Side-chain replacements in a minibinder against a DUF2853 protein

The target is a bacterial protein of the DUF2853 family, or possibly one domain of it. The site is a largely helical surface that includes residues near its amino terminus.

Target sequence: MSKRDELIKKYAADLKSKCGLSADMDLLTKVTKGCGPTIYSDDASTVSASDSAEMERVKKTFLIKKLGLGASDNLDEGIKTVIDQYGRSNRNKYRAAFYYLLVKHFRRESAFS

The starting binder, a 64-residue minibinder: QYDEAQYRPFFESVFKKTKGTAEETVDKAVETLKKLQGDTDEKQFREHRKLARKLYKEYVAANQ

Predicted complex (target, then binder):
């Protein structure tokens, strides 16, 4: 079992324990693969919801560029919703799980077909 | 094609720890990533190798 496979299982468990979700494992795997090697870094493998520069990068590089969203798609509201869903006081938000929640919220699974 | 920003910090962390020729260093970086990902896709392996060579040249130039 690869380290990436271990992390995917960990993300699925986190989505279950913190969000009450049984993750779509095919989608979660594709989203995790799309994060590339950032998942192997302690710092880069998590997102900080209080870091506005990081949230702007998520908006520009993931929501707009990867998911194909635009200004009319209520991007800030969606980010806030996912932050609340994953837990506003949760300080260990995994990037791959956070991105998975964004894909589900914006219904952009097709970006990972 | 590739998001180099995702790969550069990872490959550079291997480059700085590896002693040897350019090719030995690139090989170590790609092999380390392959082990972490468990992938057997030869196309992906070749693409990672190509990217690692490019990033290694940039790394060496930036540290002169």
């Amino acid at each position: 079992m690869s380290k990436r496979d271990e992390l995917i299982k960990k993300y699925a468990a986190d989505l279950k324990s913190k969000c009450g979700l049984s993750a779509d494992m095919d989608l979660l795997t594709k989203v995790t693969k799309g994060c590339g090697p950032t998942i192997y870094s302690d710092d880069a493998s998590t997102v900080s919801a209080s870091d506005s520069a990081e949230m702007e990068r998520v908006k520009k590089t993931f929501l707009i560029k990867k998911l194909g969203l635009g200004a009319s798609d209520n991007l800030d509201e969606g980010i806030k919703t996912v932050i609340d869903q994953y837990g506003r006081s949760n300080r260990n938000k995994y990037r791959a799980a956070f991105y998975y929640l964004l894909v589900k919220h914006f219904r952009r699974e097709s970006a990972f077909s | 094609q590739y998001d180099e920003a995702q790969y550069r910090p990872f490959f550079e962390s291997v480059f700085k720890k590896t002693k040897g020729t350019a090719e030995e260093t690139v090989d170590k970086a790609v092999e380390t990533l392959k082990k972490l990902q468990g992938d057997t896709d030869e196309k992906q392996f070749r693409e990672h190798r190509k990217l690692a060579r490019k990033l290694y040249k940039e790394y060496v130039a930036a540290n002169q």

All structures and outcomes here are computed, with binding inferred from predicted complexes and never measured. Each design is compared with the template, the best sequence so far.

Initially, the binder's first helix lays Tyr7 and Phe10 against the target's Pro37, while its Gln6 meets the target's Gly34, Cys35 and Thr38. From the second helix, Leu36 and Gln37 engage the target's amino terminus and Tyr40. The binder's Asp39, in a loop, forms a salt bridge with the target's Arg4.

Due to Y7L/L33A/Q37T, the predicted interaction is severely undermined. All three side chains shrink: Tyr7 covered the target's Pro37, Leu33 grazed Pro37 and Tyr40, and Gln37 made backbone hydrogen bonds to Ser2 and Arg4. No reliable complex emerges, and the loss cannot be assigned to one replacement.

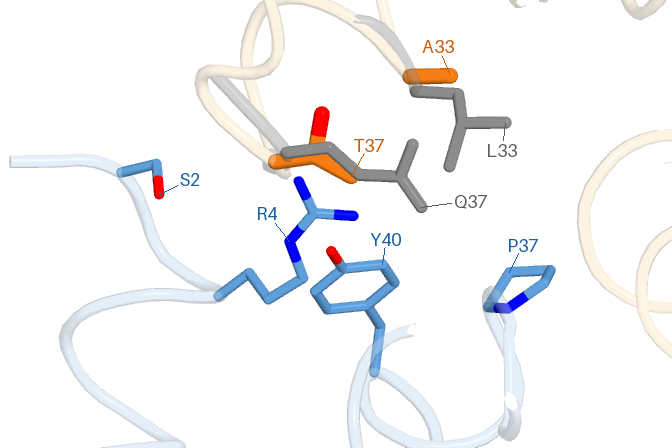
Q37T and L33A overlaid on the template's pose near target Ser2, Arg4, Pro37 and Tyr40, with old side chains gray, new ones orange and target residues blue. Dashes in these pictures mark polar contacts in a single prediction; the description keeps to bonds found in a majority of the models.

Against the target, the Q37L variant performs far worse than the template in the prediction. Gln37 lay against the target's Arg4 and Tyr40, whereas leucine yields no dependable placement. This polar corner probably disfavors a purely hydrocarbon side chain.

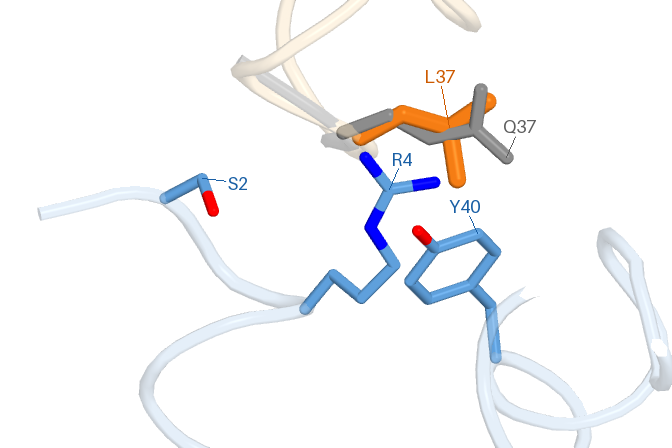
Q37L overlaid on the template's pose beside target Ser2, Arg4 and Tyr40.

The L36I variant's affinity is estimated to be far lower than the template's. Leu36 pairs its backbone with that of the target's Lys3 and Arg4 and rests against Lys3 and Tyr40. With isoleucine the binding mode is uncertain, perhaps because branching at the beta carbon disturbs the helix end that presents this backbone.

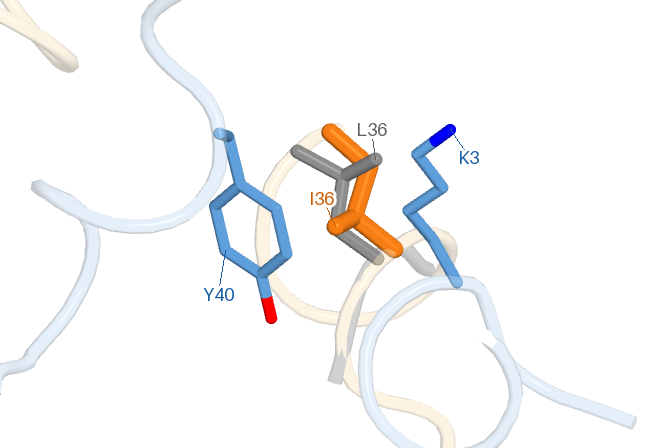
L36I beside target Lys3 and Tyr40.

Carrying F10M/L33F/D39Y, the binder is expected to be much weaker. The replacements remove a ring from the target's Pro37, add bulk near Tyr40 and take away the charge paired with Arg4. The model cannot dock this design convincingly, and the three effects are inseparable.

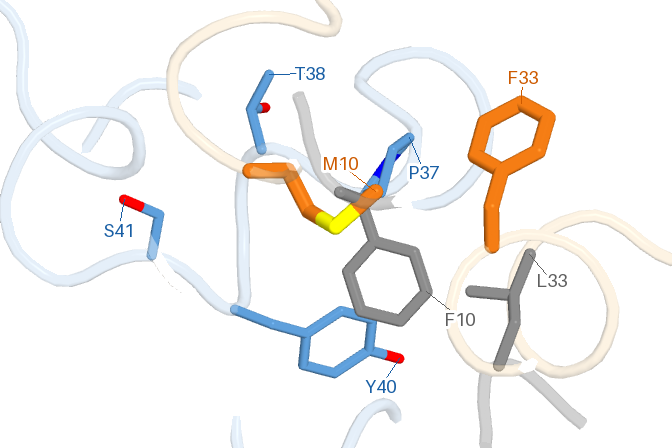
F10M and L33F near target Pro37, Thr38, Tyr40 and Ser41.

With L33M/L36M/D39F, the binder is predicted to bind much less readily, again without a trustworthy pose. Two second-helix leucines become flexible methionines, and Asp39 once more gives up its charge. The lost salt bridge to the target's Arg4 is a plausible but untested common cause.

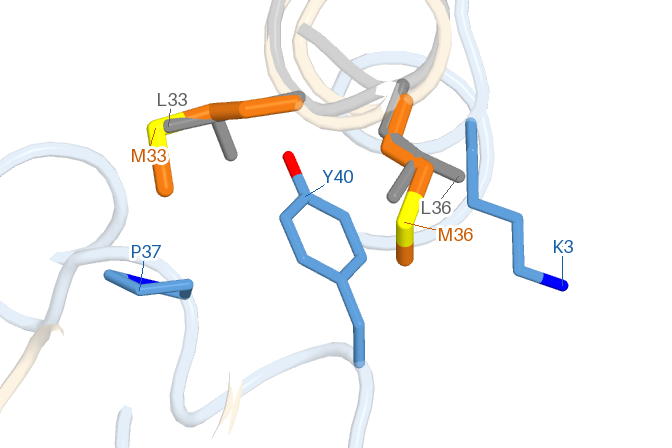
L36M and L33M overlaid on the template's pose near target Lys3, Pro37 and Tyr40.

The modeled complex suggests that Y7T leaves binding about the same. Threonine still touches the target's Pro37, but the binder shifts. Its Tyr2 reaches the target's Gly36 and Pro37, Gln6 trades Gly34 and Cys35 for a backbone hydrogen bond to Thr38, and Gln37 loses its bond to Arg4. Gains and losses appear to cancel, and the template is kept.

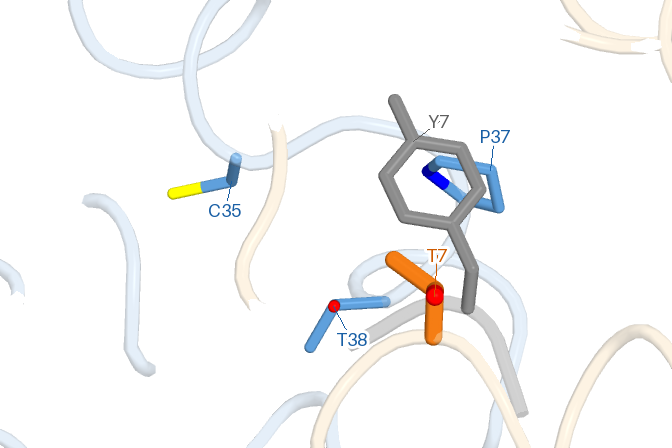
Y7T near target Cys35, Pro37 and Thr38, with the old binder overlaid on the new pose.

Due to Q6W/Q37I, the computed interaction is greatly weakened, with no credible arrangement of the chains. Tryptophan replaces the glutamine bonded to the backbone of the target's Gly34, and isoleucine puts hydrocarbon beside Arg4. The latter recalls Q37L, although either replacement could be responsible.

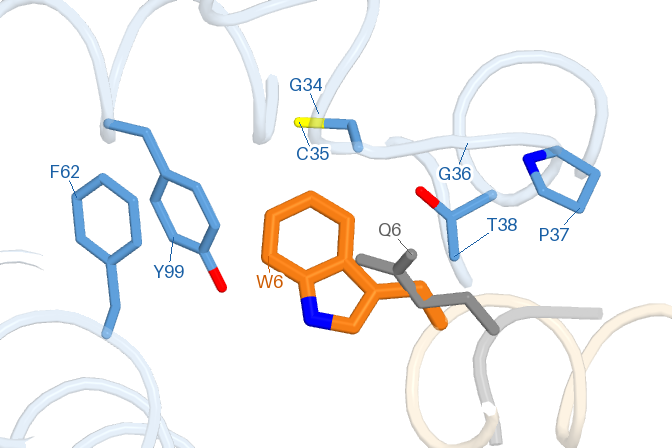
Q6W near target Gly34, Cys35, Pro37, Thr38 and Tyr99.

The Y2F variant performs better than the template in the prediction. Neither ring at this loop position holds a steady target contact, but the binder's Leu33 now settles against the target's Tyr40. The contacts do not explain how removing a hydroxyl achieves this. Y2F enters the template.

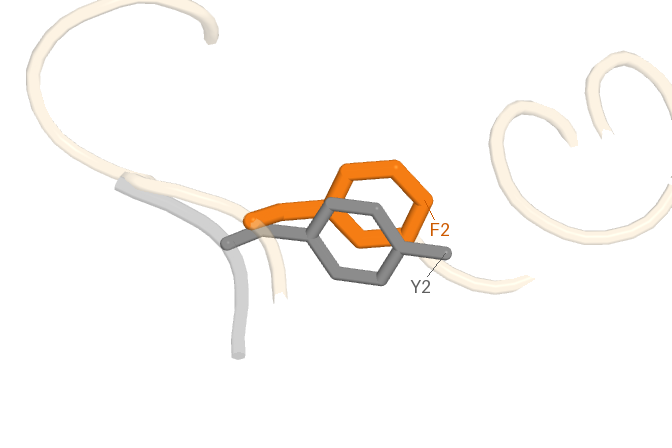
Y2F, with no target residue close enough to be drawn.

When Y7T is made on this template, affinity is estimated to be far lower. Threonine again keeps the target's Pro37 as the binder shifts, and Gln6 again exchanges Gly34 and Cys35 for a bond to Thr38. The binder's Phe2 reaches Gly34 and Gly36, while Gln37 loses its bond to Ser2. These differences hardly account for so large a drop, but the replacement evidently depends on its background.

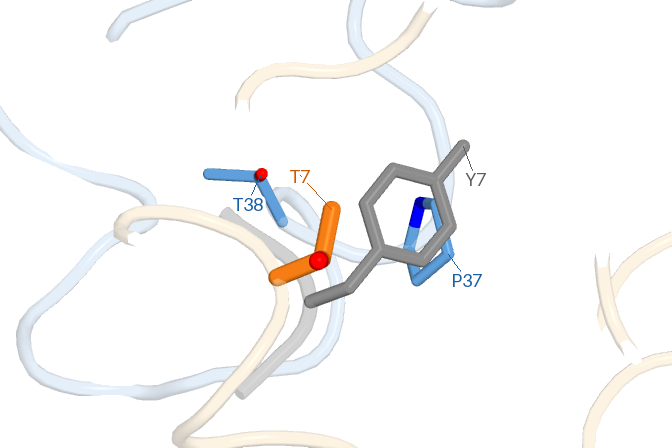
Y7T near target Pro37 and Thr38, with the old binder overlaid on the new pose.

Carrying L33G, the binder is expected to be much weaker than the template, and its placement becomes unreliable. Glycine removes the side chain resting on the target's Tyr40 and is also a poor helix former, so both contact and fold may suffer.

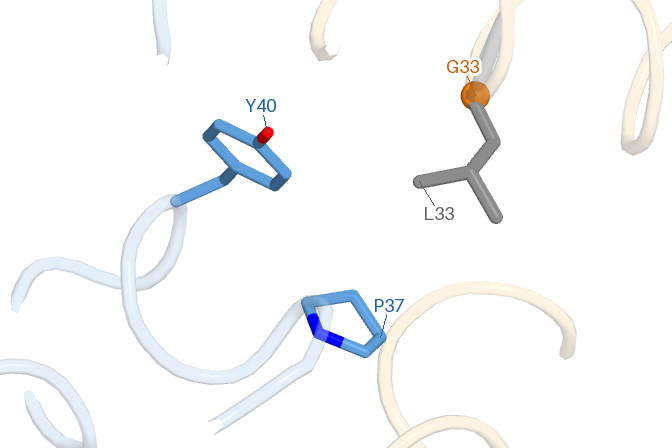
L33G overlaid on the template's pose near target Pro37 and Tyr40.

With K35E/Q37D, the binder is predicted to bind more readily. Position 35 only brushes the target's Ser2, before and after. Asp37 retains the backbone bonds to Ser2 and Arg4 and adds a salt bridge to Arg4 and hydrogen bonds to Tyr40, which also gains a backbone bond from the binder's Leu36. The contacts point to the aspartate, although neither replacement is tested alone. Both join the template.

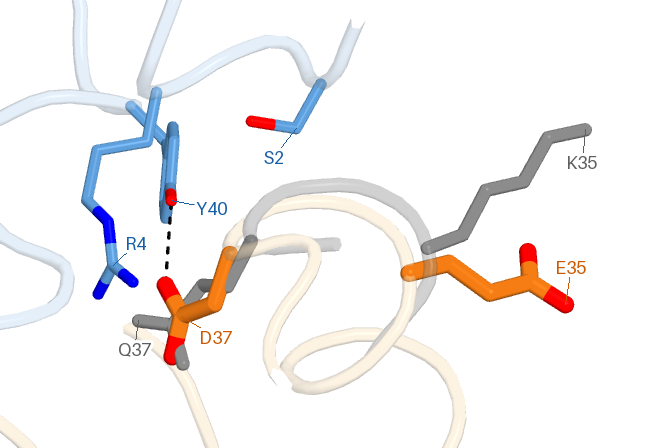
Q37D and K35E beside target Ser2, Arg4 and Tyr40.

The modeled complex suggests that Q6L/Y7T/V30A tightens binding. In a shifted pose, Leu6 leaves the target's Gly34 and Cys35 to lie against Thr38 and Arg95, with a backbone hydrogen bond to Thr38. Thr7 stays on Pro37, and position 30 still has no steady contact. The binder's Phe2 now covers Gly36 and Pro37, and Phe10 gains a backbone bond to Ser41. Leucine may suit the shift seen earlier with threonine. All three are carried forward.

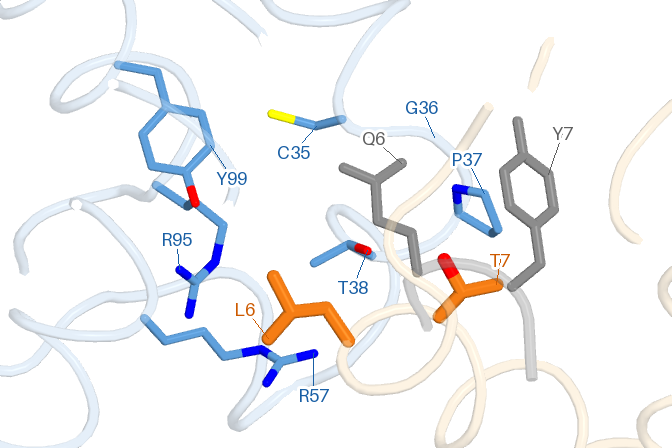
Q6L and Y7T near target Pro37, Thr38, Arg57, Arg95 and Tyr99.

With F2Y/L36E, the predicted interaction is essentially undisturbed, and the template stays. Tyrosine covers the target's Gly36 and Pro37 as phenylalanine did. Glu36 preserves leucine's backbone bonds and its contacts with the target's Lys3 and Tyr40, suggesting that this position depends more on backbone geometry than on hydrophobicity.

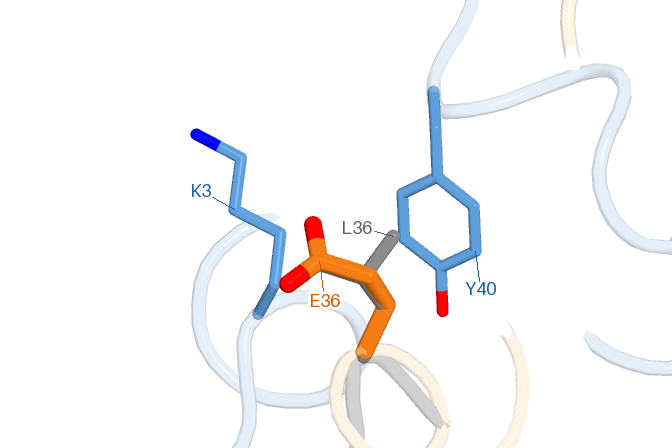
L36E beside target Lys3 and Tyr40.

The T7V/D37I variant performs far worse than the template in the prediction. Val7 still touches the target's Pro37, but the binder adopts a different pose in which Ile37 has no steady contact. Losing aspartate's network with Ser2, Arg4 and Tyr40 is the likelier cause, though valine may contribute.

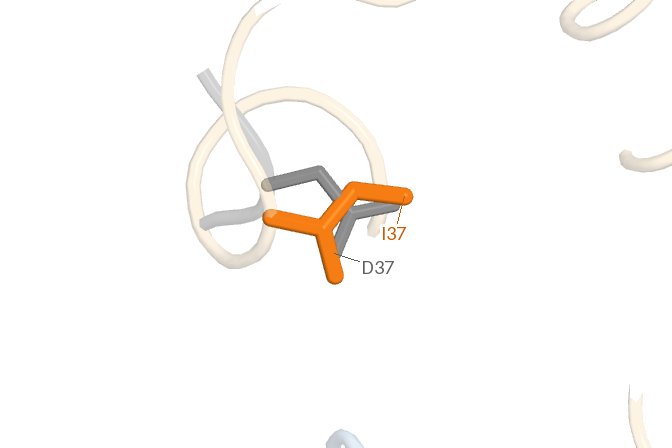
D37I, with the old binder overlaid on the new pose and no target residue close enough to be drawn.

The L6Q variant's affinity is estimated to be lower than the template's. Glutamine still touches the target's Thr38 and gains a hydrogen bond to Tyr99, but loses the Arg95 contact and the backbone bond to Thr38. This reversal isolates position 6 and shows that the model prefers leucine in this background.

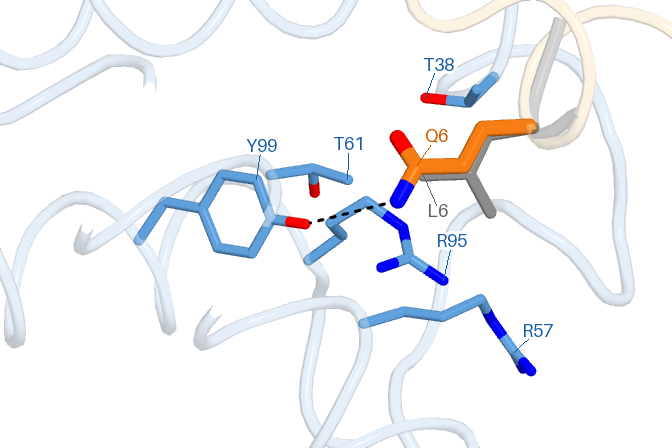
L6Q near target Thr38, Arg57, Thr61, Arg95 and Tyr99.

Carrying L6F, the binder is expected to be weaker. The ring keeps leucine's contacts and also reaches the target's Glu54 and Arg57. The binder's Phe11 meets Pro37, but Phe10 loses its bond to Ser41. The extra bulk may nudge the first helix out of its preferred seat.

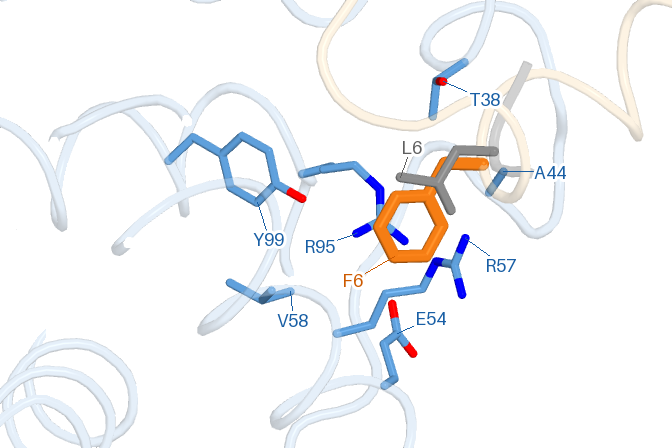
L6F near target Thr38, Glu54, Arg57, Arg95 and Tyr99.

With F2W/D39E, the binder is predicted to bind much less readily. Trp2 still covers the target's Gly36 and Pro37, but the pose is different, and Glu39 lacks the salt bridges that aspartate made to Arg4 and Lys33. Keeping the charge does not preserve these links here, though the larger ring could share the blame.

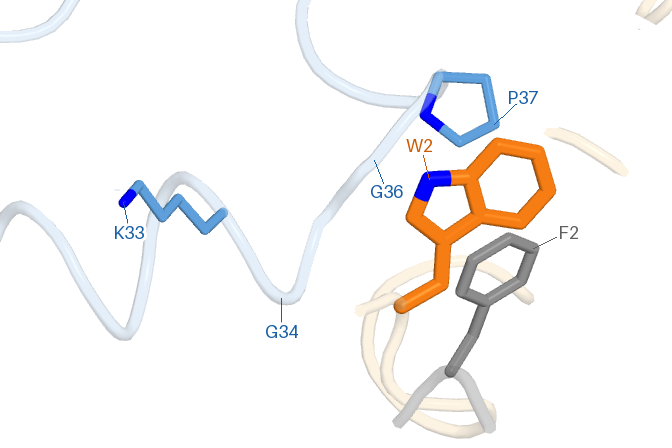
F2W near target Lys33, Gly34, Gly36 and Pro37, with the old binder overlaid on the new pose.

The modeled complex suggests that L6F/D37A greatly loosens binding. Phe6 makes the same contacts as it did alone, while the binder's Phe2 moves from the target's Gly36 and Pro37 to Cys35 and Tyr99. Ala37 retains only the backbone bond to Ser2. Since L6F alone costs less, the missing carboxylate probably explains the further decline.

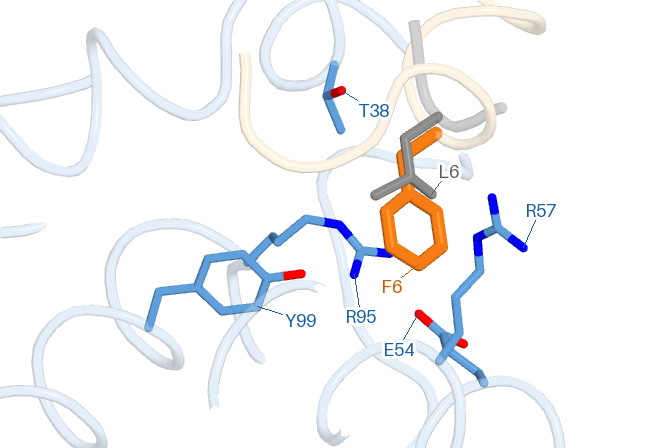
L6F near target Thr38, Glu54, Arg57, Arg95 and Tyr99.

Due to F10L, the computed interaction is severely undermined. Phe10 spanned the target's Pro37 and Tyr40 and made a backbone bond to Ser41, whereas leucine touches Pro37 and Thr38 in a different pose. The flat ring seems necessary to seat the first helix.

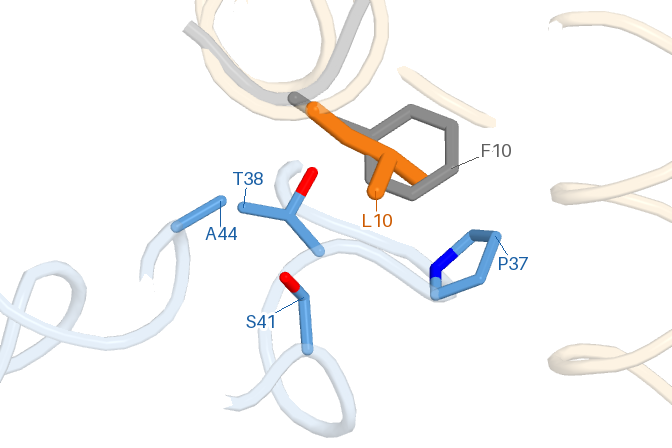
F10L near target Pro37, Thr38, Ser41 and Ala44, with the old binder overlaid on the new pose.

The best design overall is Y2F/Q6L/Y7T/V30A/K35E/Q37D. It is predicted to bind far better than the starting binder, through a confidently modeled interface that also includes a salt bridge from its Asp3 to the target's Arg57.

Its sequence: QFDEALTRPFFESVFKKTKGTAEETVDKAAETLKELDGDTDEKQFREHRKLARKLYKEYVAANQ

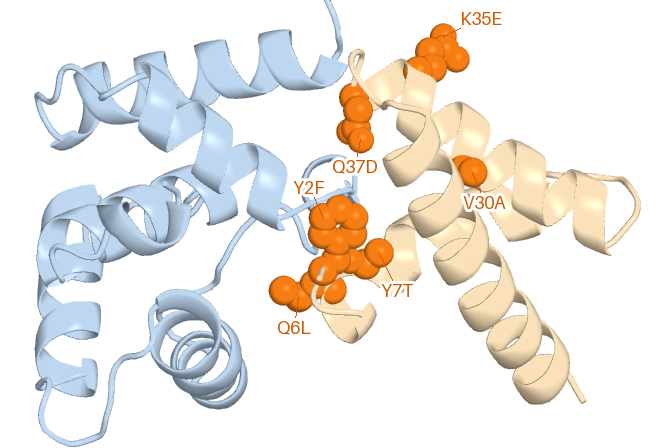
The whole final complex, with the target pale blue, the binder pale orange and side chains that differ from the start shown as orange spheres.

The predictions favor a binder that combines nonpolar cover for the target's Pro37 and Tyr40 with acidic partners for its Arg4. The cover comes from phenylalanine at binder position 10, leucine at 33 and phenylalanine or tyrosine at 2. Position 6 does best with leucine against the target's Thr38 and Arg95, while threonine at 7 appears in an improved design only in that company. Aspartate is favored at 37 and 39, and position 36 needs a side chain that preserves its backbone bonds, such as leucine or, apparently, glutamate.

The same predictions argue against hydrophobic residues at 37, isoleucine at 36, glycine at 33, leucine at 10 and phenylalanine at 6. Every design that replaces Asp39 also fares badly in the models, although always alongside other replacements.